# Substitutions in a nanobody modeled against a pre-tape measure chaperone protein

Target, the pre-tape measure chaperone protein from Dolichocephalovirinae: MSTVLDDLFATNTTAEEDGVWVDVTATLKLKVRAYSAKVVGDLRDKLTKPYQMLLRQNLKIPDEQNEDIALKVIAGGVLADWKGLTAKNQDGVEVDVPFTAETAYDYLKRLPKLANFIVGVATDSTFFKDEELREDGAKN

Starting nanobody, numbered sequentially along the chain: DVQLVESGGGLVQPGGSLRLSCAASESNLSKLTIAWYRQGPGEQRELVAVIFTGGSTFYADSVKGRFTISRDNAKNMVYLLMSNLRPEDTAVYYCNRPNRGPWGQGTQVTVSS

All structures and effects on binding were computed, and none was tested experimentally.

## Trial 1: G54L/F58G

The starting design was the first reference. In its CDR2, Gly54 grazed target Leu55 and Phe58 packed against target Val119. G54L/F58G appeared strongly detrimental to predicted binding and was discarded. No reliable pose emerged, possibly because a hydrophobic contact was removed or because leucine crowded the loop.

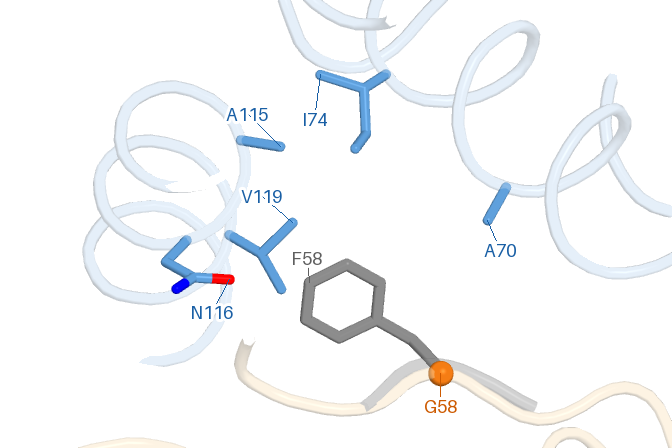
F58G overlaid on the reference pose near target Ala115, Asn116 and Val119, with the old side chain gray, the new orange and target residues blue. These views use one predicted model apiece and draw its polar contacts as dashes; some don't hold up in repeat predictions, and the text doesn't count them.

## Trial 2: L32I/S56N

Leu32 in CDR1 had no stable target contact, while Ser56 in CDR2 lightly touched target Arg44, Thr48, Ile61 and Asn66. L32I/S56N was predicted to benefit binding relative to the reference, and replaced it. Ile32 made no stable contact, but Asn56 packed against target Arg44, Thr48 and Ile69. The longer amide may have filled this site better, although binder Asn99 lost hydrogen bonds to the backbone of target Tyr35 and Ser36.

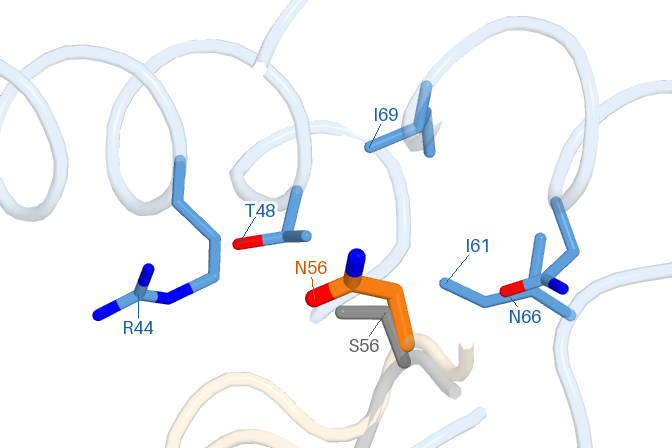
S56N among target Arg44, Thr48, Ile61, Asn66 and Ile69.

## Trial 3: T53R/G54N

In CDR2, Thr53 grazed target Arg44, and Gly54 grazed target Thr48 and Leu55. With T53R/G54N, predicted binding moved sharply downward, and the reference stood. No pose was convincing. Both side chains had grown, so either might have crowded the neighboring target helix.

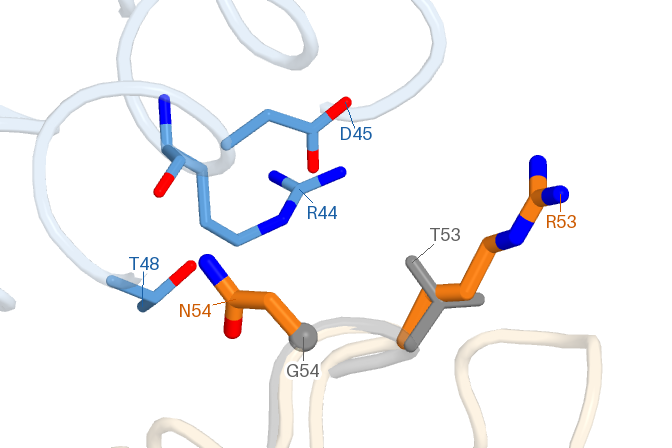
T53R/G54N overlaid on the reference pose near target Arg44, Asp45 and Thr48.

## Trial 4: L29I/G54N

Leu29 in CDR1 lacked stable target contacts, and Gly54 lay lightly against target Thr48 and Leu55. L29I/G54N appeared detrimental to modeled binding and was dropped. The nanobody adopted a different pose, with neither new residue in steady contact. This suggested that asparagine fitted poorly at position 54.

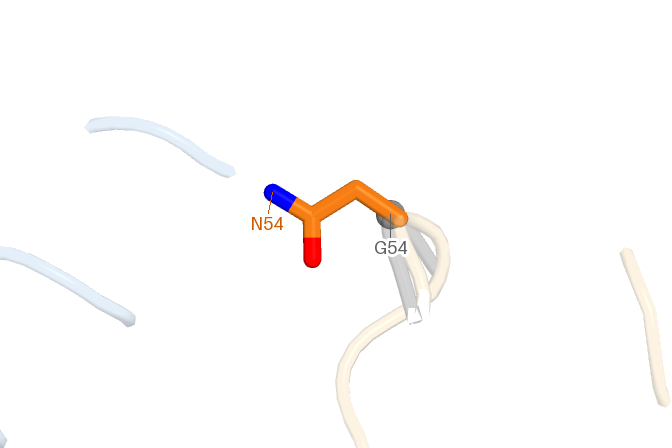
G54N, with the earlier binder overlaid on the variant's pose and no target residue close enough to draw.

## Trial 5: L29I/R97S

Neither Leu29 nor Arg97 in CDR3 contacted the target steadily. Relative to the reference, L29I/R97S was expected to favor binding, and it was carried forward. Neither new residue made a stable contact, and binder Asn99 lost its packing and backbone hydrogen bond with target Thr123, so the contacts did not explain the gain. Because L29I was shared with trial 4, the contrast pointed to a cost of G54N, a benefit of R97S, or both.

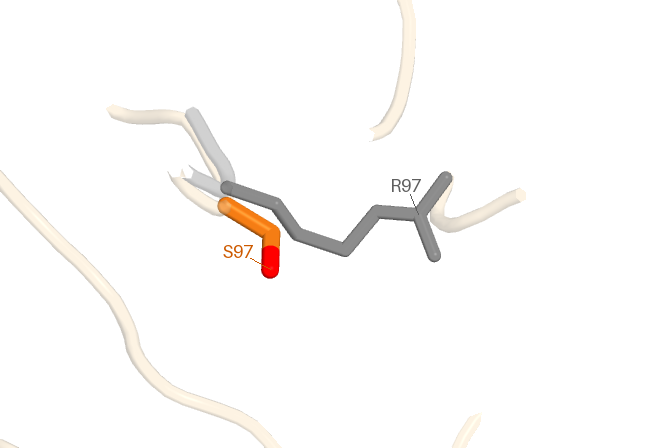
R97S, with no target residue close enough to draw.

## Trial 6: T53R/G54S

Thr53 only brushed target Arg44, as Gly54 did target Thr48, Gln52 and Leu55. T53R/G54S shifted predicted binding upward and became the reference. Arg53 formed a salt bridge with target Asp45, and Ser54 packed against target Arg44 and Thr48. Binder Asn56 lost its packing on target Thr48 but gained hydrogen bonds to target Arg44 and Asn66. Comparison with trial 3, on a slightly different background, suggested that serine fitted where asparagine had not, letting the charges pair.

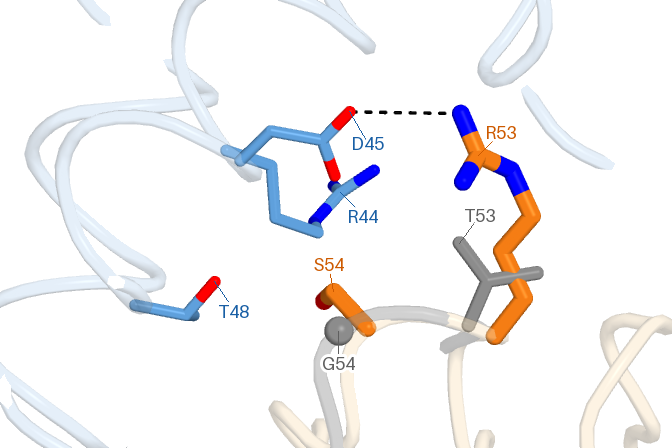
T53R/G54S beside target Arg44, Asp45 and Thr48.

## Trial 7: G55A/P98Y

Gly55 in CDR2 skimmed target Leu55 and Ile61. Pro98 in CDR3 packed against target Tyr35 and Thr123, and its backbone hydrogen-bonded to that tyrosine. G55A/P98Y appeared highly unfavorable for predicted binding and was rejected. No reliable pose was found. Glycine permits unusual backbone angles and proline restricts them, so either substitution could have reshaped its loop.

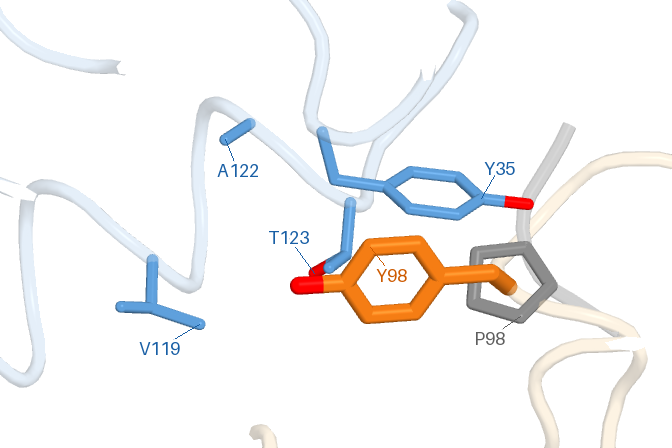
P98Y overlaid on the reference pose near target Tyr35, Val119, Ala122 and Thr123.

## Trial 8: S54D/N99S

Ser54 rested against target Arg44 and Thr48. Asn99 in CDR3 packed against target Tyr35 and Ser125 and hydrogen-bonded to the latter's backbone. S54D/N99S was predicted to bind far less well than the reference, which was retained. The pose was uncertain. Aspartate may have been too large or repelled by target Asp45, and serine at 99 may have been too short.

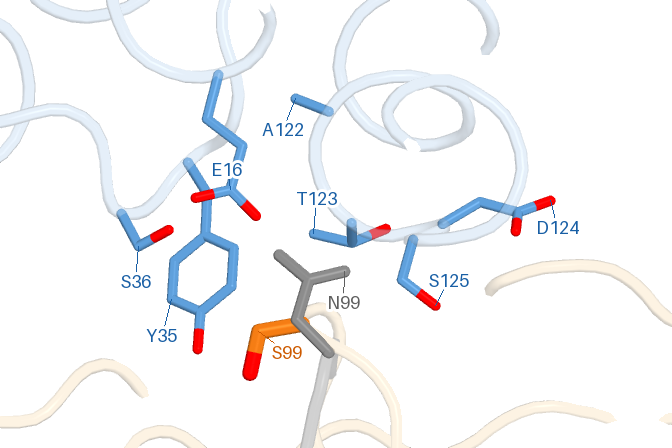
N99S overlaid on the reference pose near target Tyr35, Ser36, Thr123 and Ser125.

## Trial 9: S54F/G55N

Ser54 packed against target Arg44 and Thr48, and Gly55 marginally contacted target Leu55 and Ile61. For S54F/G55N, the predicted direction of binding was steeply downward, and the pair was discarded. No dependable pose emerged, consistent with limited room at this turn of CDR2.

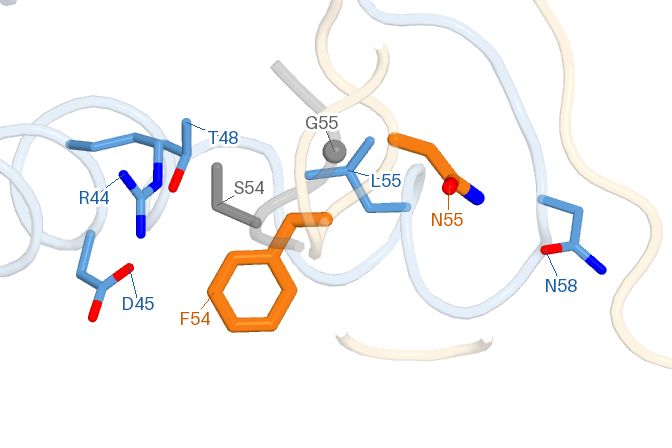
S54F/G55N near target Arg44, Asp45, Thr48, Leu55 and Asn58.

## Trial 10: T33V/F58E

Thr33 in CDR1 packed against target Tyr35, and Phe58 covered target Ala115, Asn116 and Val119. T33V/F58E appeared very damaging to modeled binding and was not kept. In an altered pose, Val33 met target Asp124 and Phe127, while Glu58 packed only against target Asn116. A carboxylate was probably a poor replacement for a ring on this largely nonpolar patch, although T33V may have contributed.

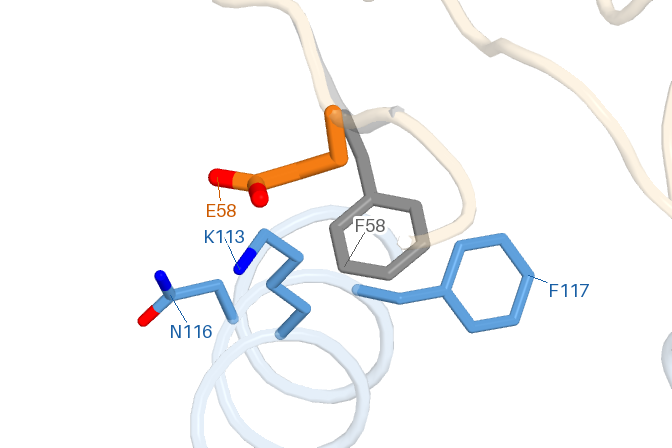
F58E near target Lys113, Asn116 and Phe117, with the earlier binder overlaid on the variant's pose.

## Trial 11: R53S/T57A

Arg53 paired with target Asp45, and Thr57 in CDR2 hydrogen-bonded to target Asn66 through both backbone and side chain. Against the reference, R53S/T57A was expected to impair binding greatly, and it was dropped. The pose changed, with Ser53 hydrogen-bonding to target Asp124 and Ala57 making no stable contact. Removing both a charge and a hydroxyl plausibly released CDR2 from its site.

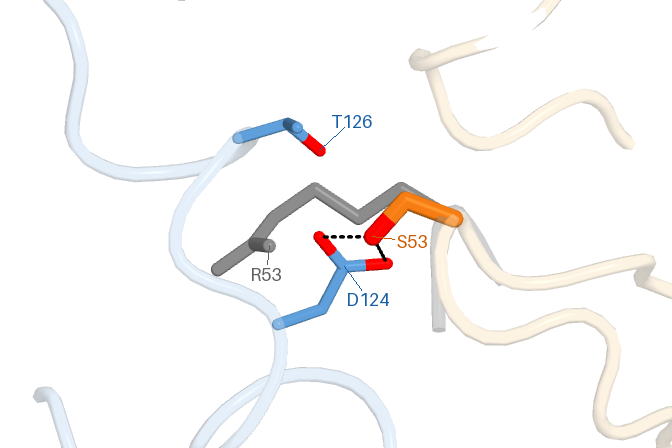
R53S near target Asp124 and Thr126, with the earlier binder overlaid on the variant's pose.

## Trial 12: F58L/P98A

Phe58 lay on target Ala115, Asn116 and Val119, while Pro98 engaged target Tyr35 and Thr123. With F58L/P98A, computed binding fell sharply, leaving the reference unchanged. No pose was reliable. Both positions stayed nonpolar, suggesting that ring shape or rigidity mattered at one or both.

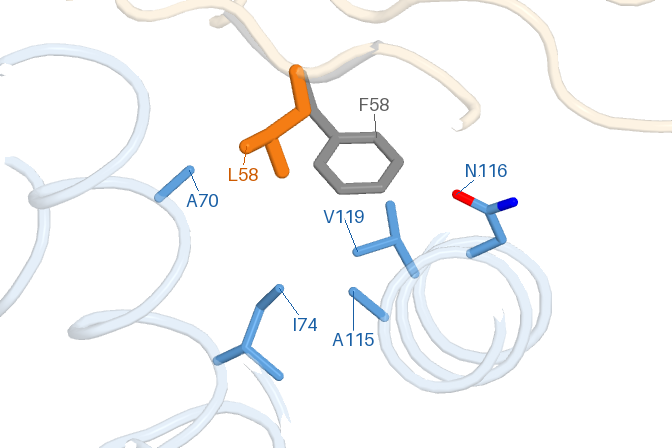
F58L overlaid on the reference pose near target Ala70, Ile74, Ala115, Asn116 and Val119.

## Trial 13: V50A/N56L

Val50 in CDR2 grazed target Val119. Asn56 hydrogen-bonded to target Arg44 and Asn66 and packed against target Arg44 and Ile69. V50A/N56L appeared severely detrimental to predicted binding and was rejected. Ala50 made no stable contact, and Leu56 packed against target Thr48, Asn66, Ile69 and Ala70 without hydrogen bonding. Binder Tyr37 gained contacts with target Thr123 and Asp124, but binder Pro98 and Asn99 lost target Tyr35. Nonpolar packing apparently did not compensate for the lost interactions.

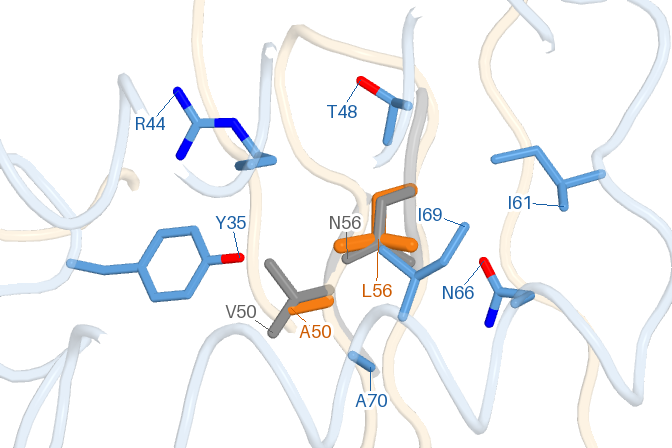
V50A/N56L near target Tyr35, Arg44, Thr48, Asn66, Ile69 and Ala70.

## Trial 14: R53I/G101I

Arg53 formed the salt bridge to target Asp45, whereas Gly101 in CDR3 had no steady contact. R53I/G101I was predicted to be much weaker than the reference and was set aside. The nanobody repositioned, bringing Ile53 against target Asp124, with Ile101 making no stable contact. As in trial 11, losing the charge pair may have allowed the shift.

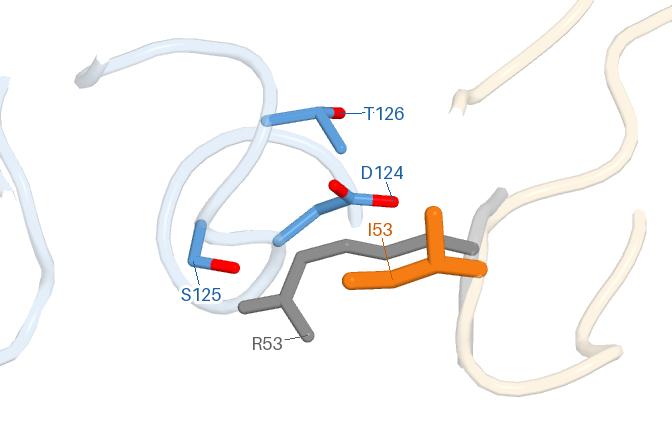
R53I near target Asp124, Ser125 and Thr126, with the earlier binder overlaid on the variant's pose.

## Trial 15: F52L/F58E

Phe52 in CDR2 packed against target Tyr35 and Arg44, and Phe58 against target Ala115, Asn116 and Val119. F52L/F58E sent predicted binding far downward and was discarded. No credible pose resulted, probably reflecting the loss of broad aromatic packing at one or both sites.

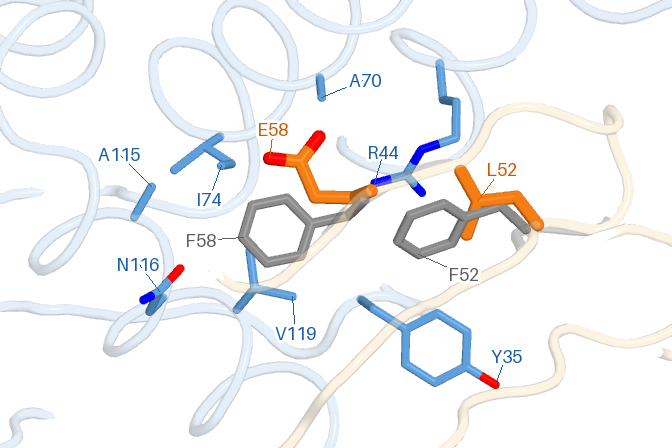
F52L/F58E overlaid on the reference pose near target Tyr35, Arg44, Ala115, Asn116 and Val119.

## Trial 16: T33Q/R53H

Thr33 contacted target Tyr35, and Arg53 paired with target Asp45. T33Q/R53H appeared strongly unfavorable for modeled binding, and the reference stayed. The pose was unresolved. Histidine, shorter and mostly neutral, was unlikely to sustain the salt bridge, and glutamine may have crowded target Tyr35.

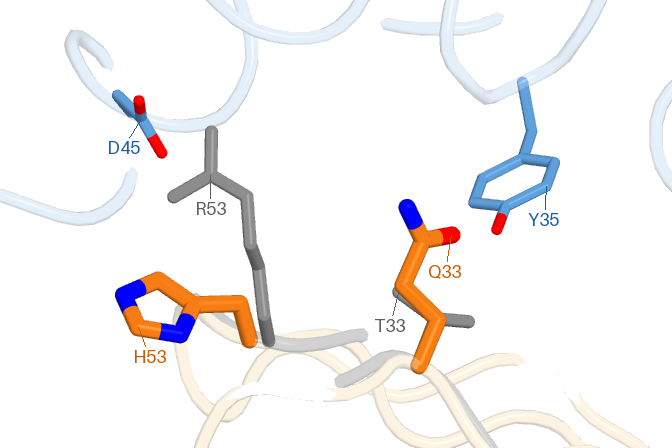
T33Q/R53H overlaid on the reference pose near target Tyr35 and Asp45.

## Trial 17: R53N/G55W

Arg53 bridged to target Asp45, and Gly55 brushed target Leu55 and Ile61. Relative to the reference, R53N/G55W was expected to harm binding greatly and was not adopted. Asn53 only grazed target Arg44 and Asp45, while Trp55 packed against target Leu55. Binder Leu47 and Asn99 gained contacts with target Gly120 and Ser36, respectively, but binder Asn56 lost target Arg44 and binder Pro98 lost its hydrogen bond to target Tyr35. The new packing seemingly could not offset these polar losses.

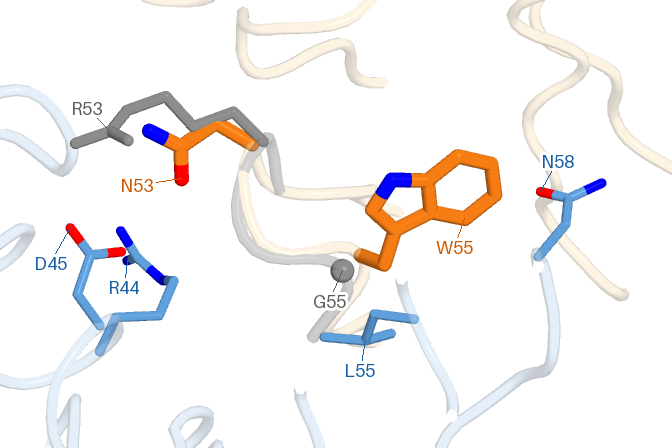
R53N/G55W near target Arg44, Asp45, Leu55 and Asn58.

## Final design and interface requirements

The best design came from trial 6 and carried L29I/L32I/T53R/G54S/S56N/R97S. It was predicted to bind far better than the start, with a confidently modeled interface.

Final sequence: DVQLVESGGGLVQPGGSLRLSCAASESNISKITIAWYRQGPGEQRELVAVIFRSGNTFYADSVKGRFTISRDNAKNMVYLLMSNLRPEDTAVYYCNSPNRGPWGQGTQVTVSS

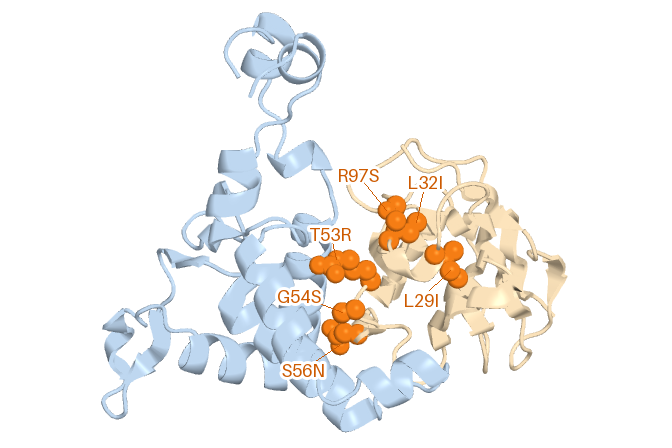
The final complex, with the target pale blue, the binder pale orange and side chains differing from the start as orange spheres.

Because all substitutions were paired, individual preferences were inferred. The predictions favored an interface centered on CDR2: a long positive side chain at 53 for target Asp45, a small serine at 54 against target Arg44 and Thr48, and hydrogen-bonding Asn56 and Thr57 for target Asn66, with Asn56 also engaging target Arg44. Aromatic Phe52 covered target Tyr35 and Arg44, and aromatic Phe58 covered target Ala115, Asn116 and Val119.

Binder Thr33, Pro98 and Asn99 also packed around target Tyr35. In the framework, Tyr37 hydrogen-bonded to the backbone of target Thr123, Leu47 packed against target Val119, Asp61 met target Pro112 and Asn116, and Lys64 paired with target Glu67.

The predictions disfavored variants that placed anything larger than serine at 54, replaced Gly55 or Pro98, gave up Arg53, removed the hydrogen-bonding side chains at 56 or 57, or removed either CDR2 phenylalanine.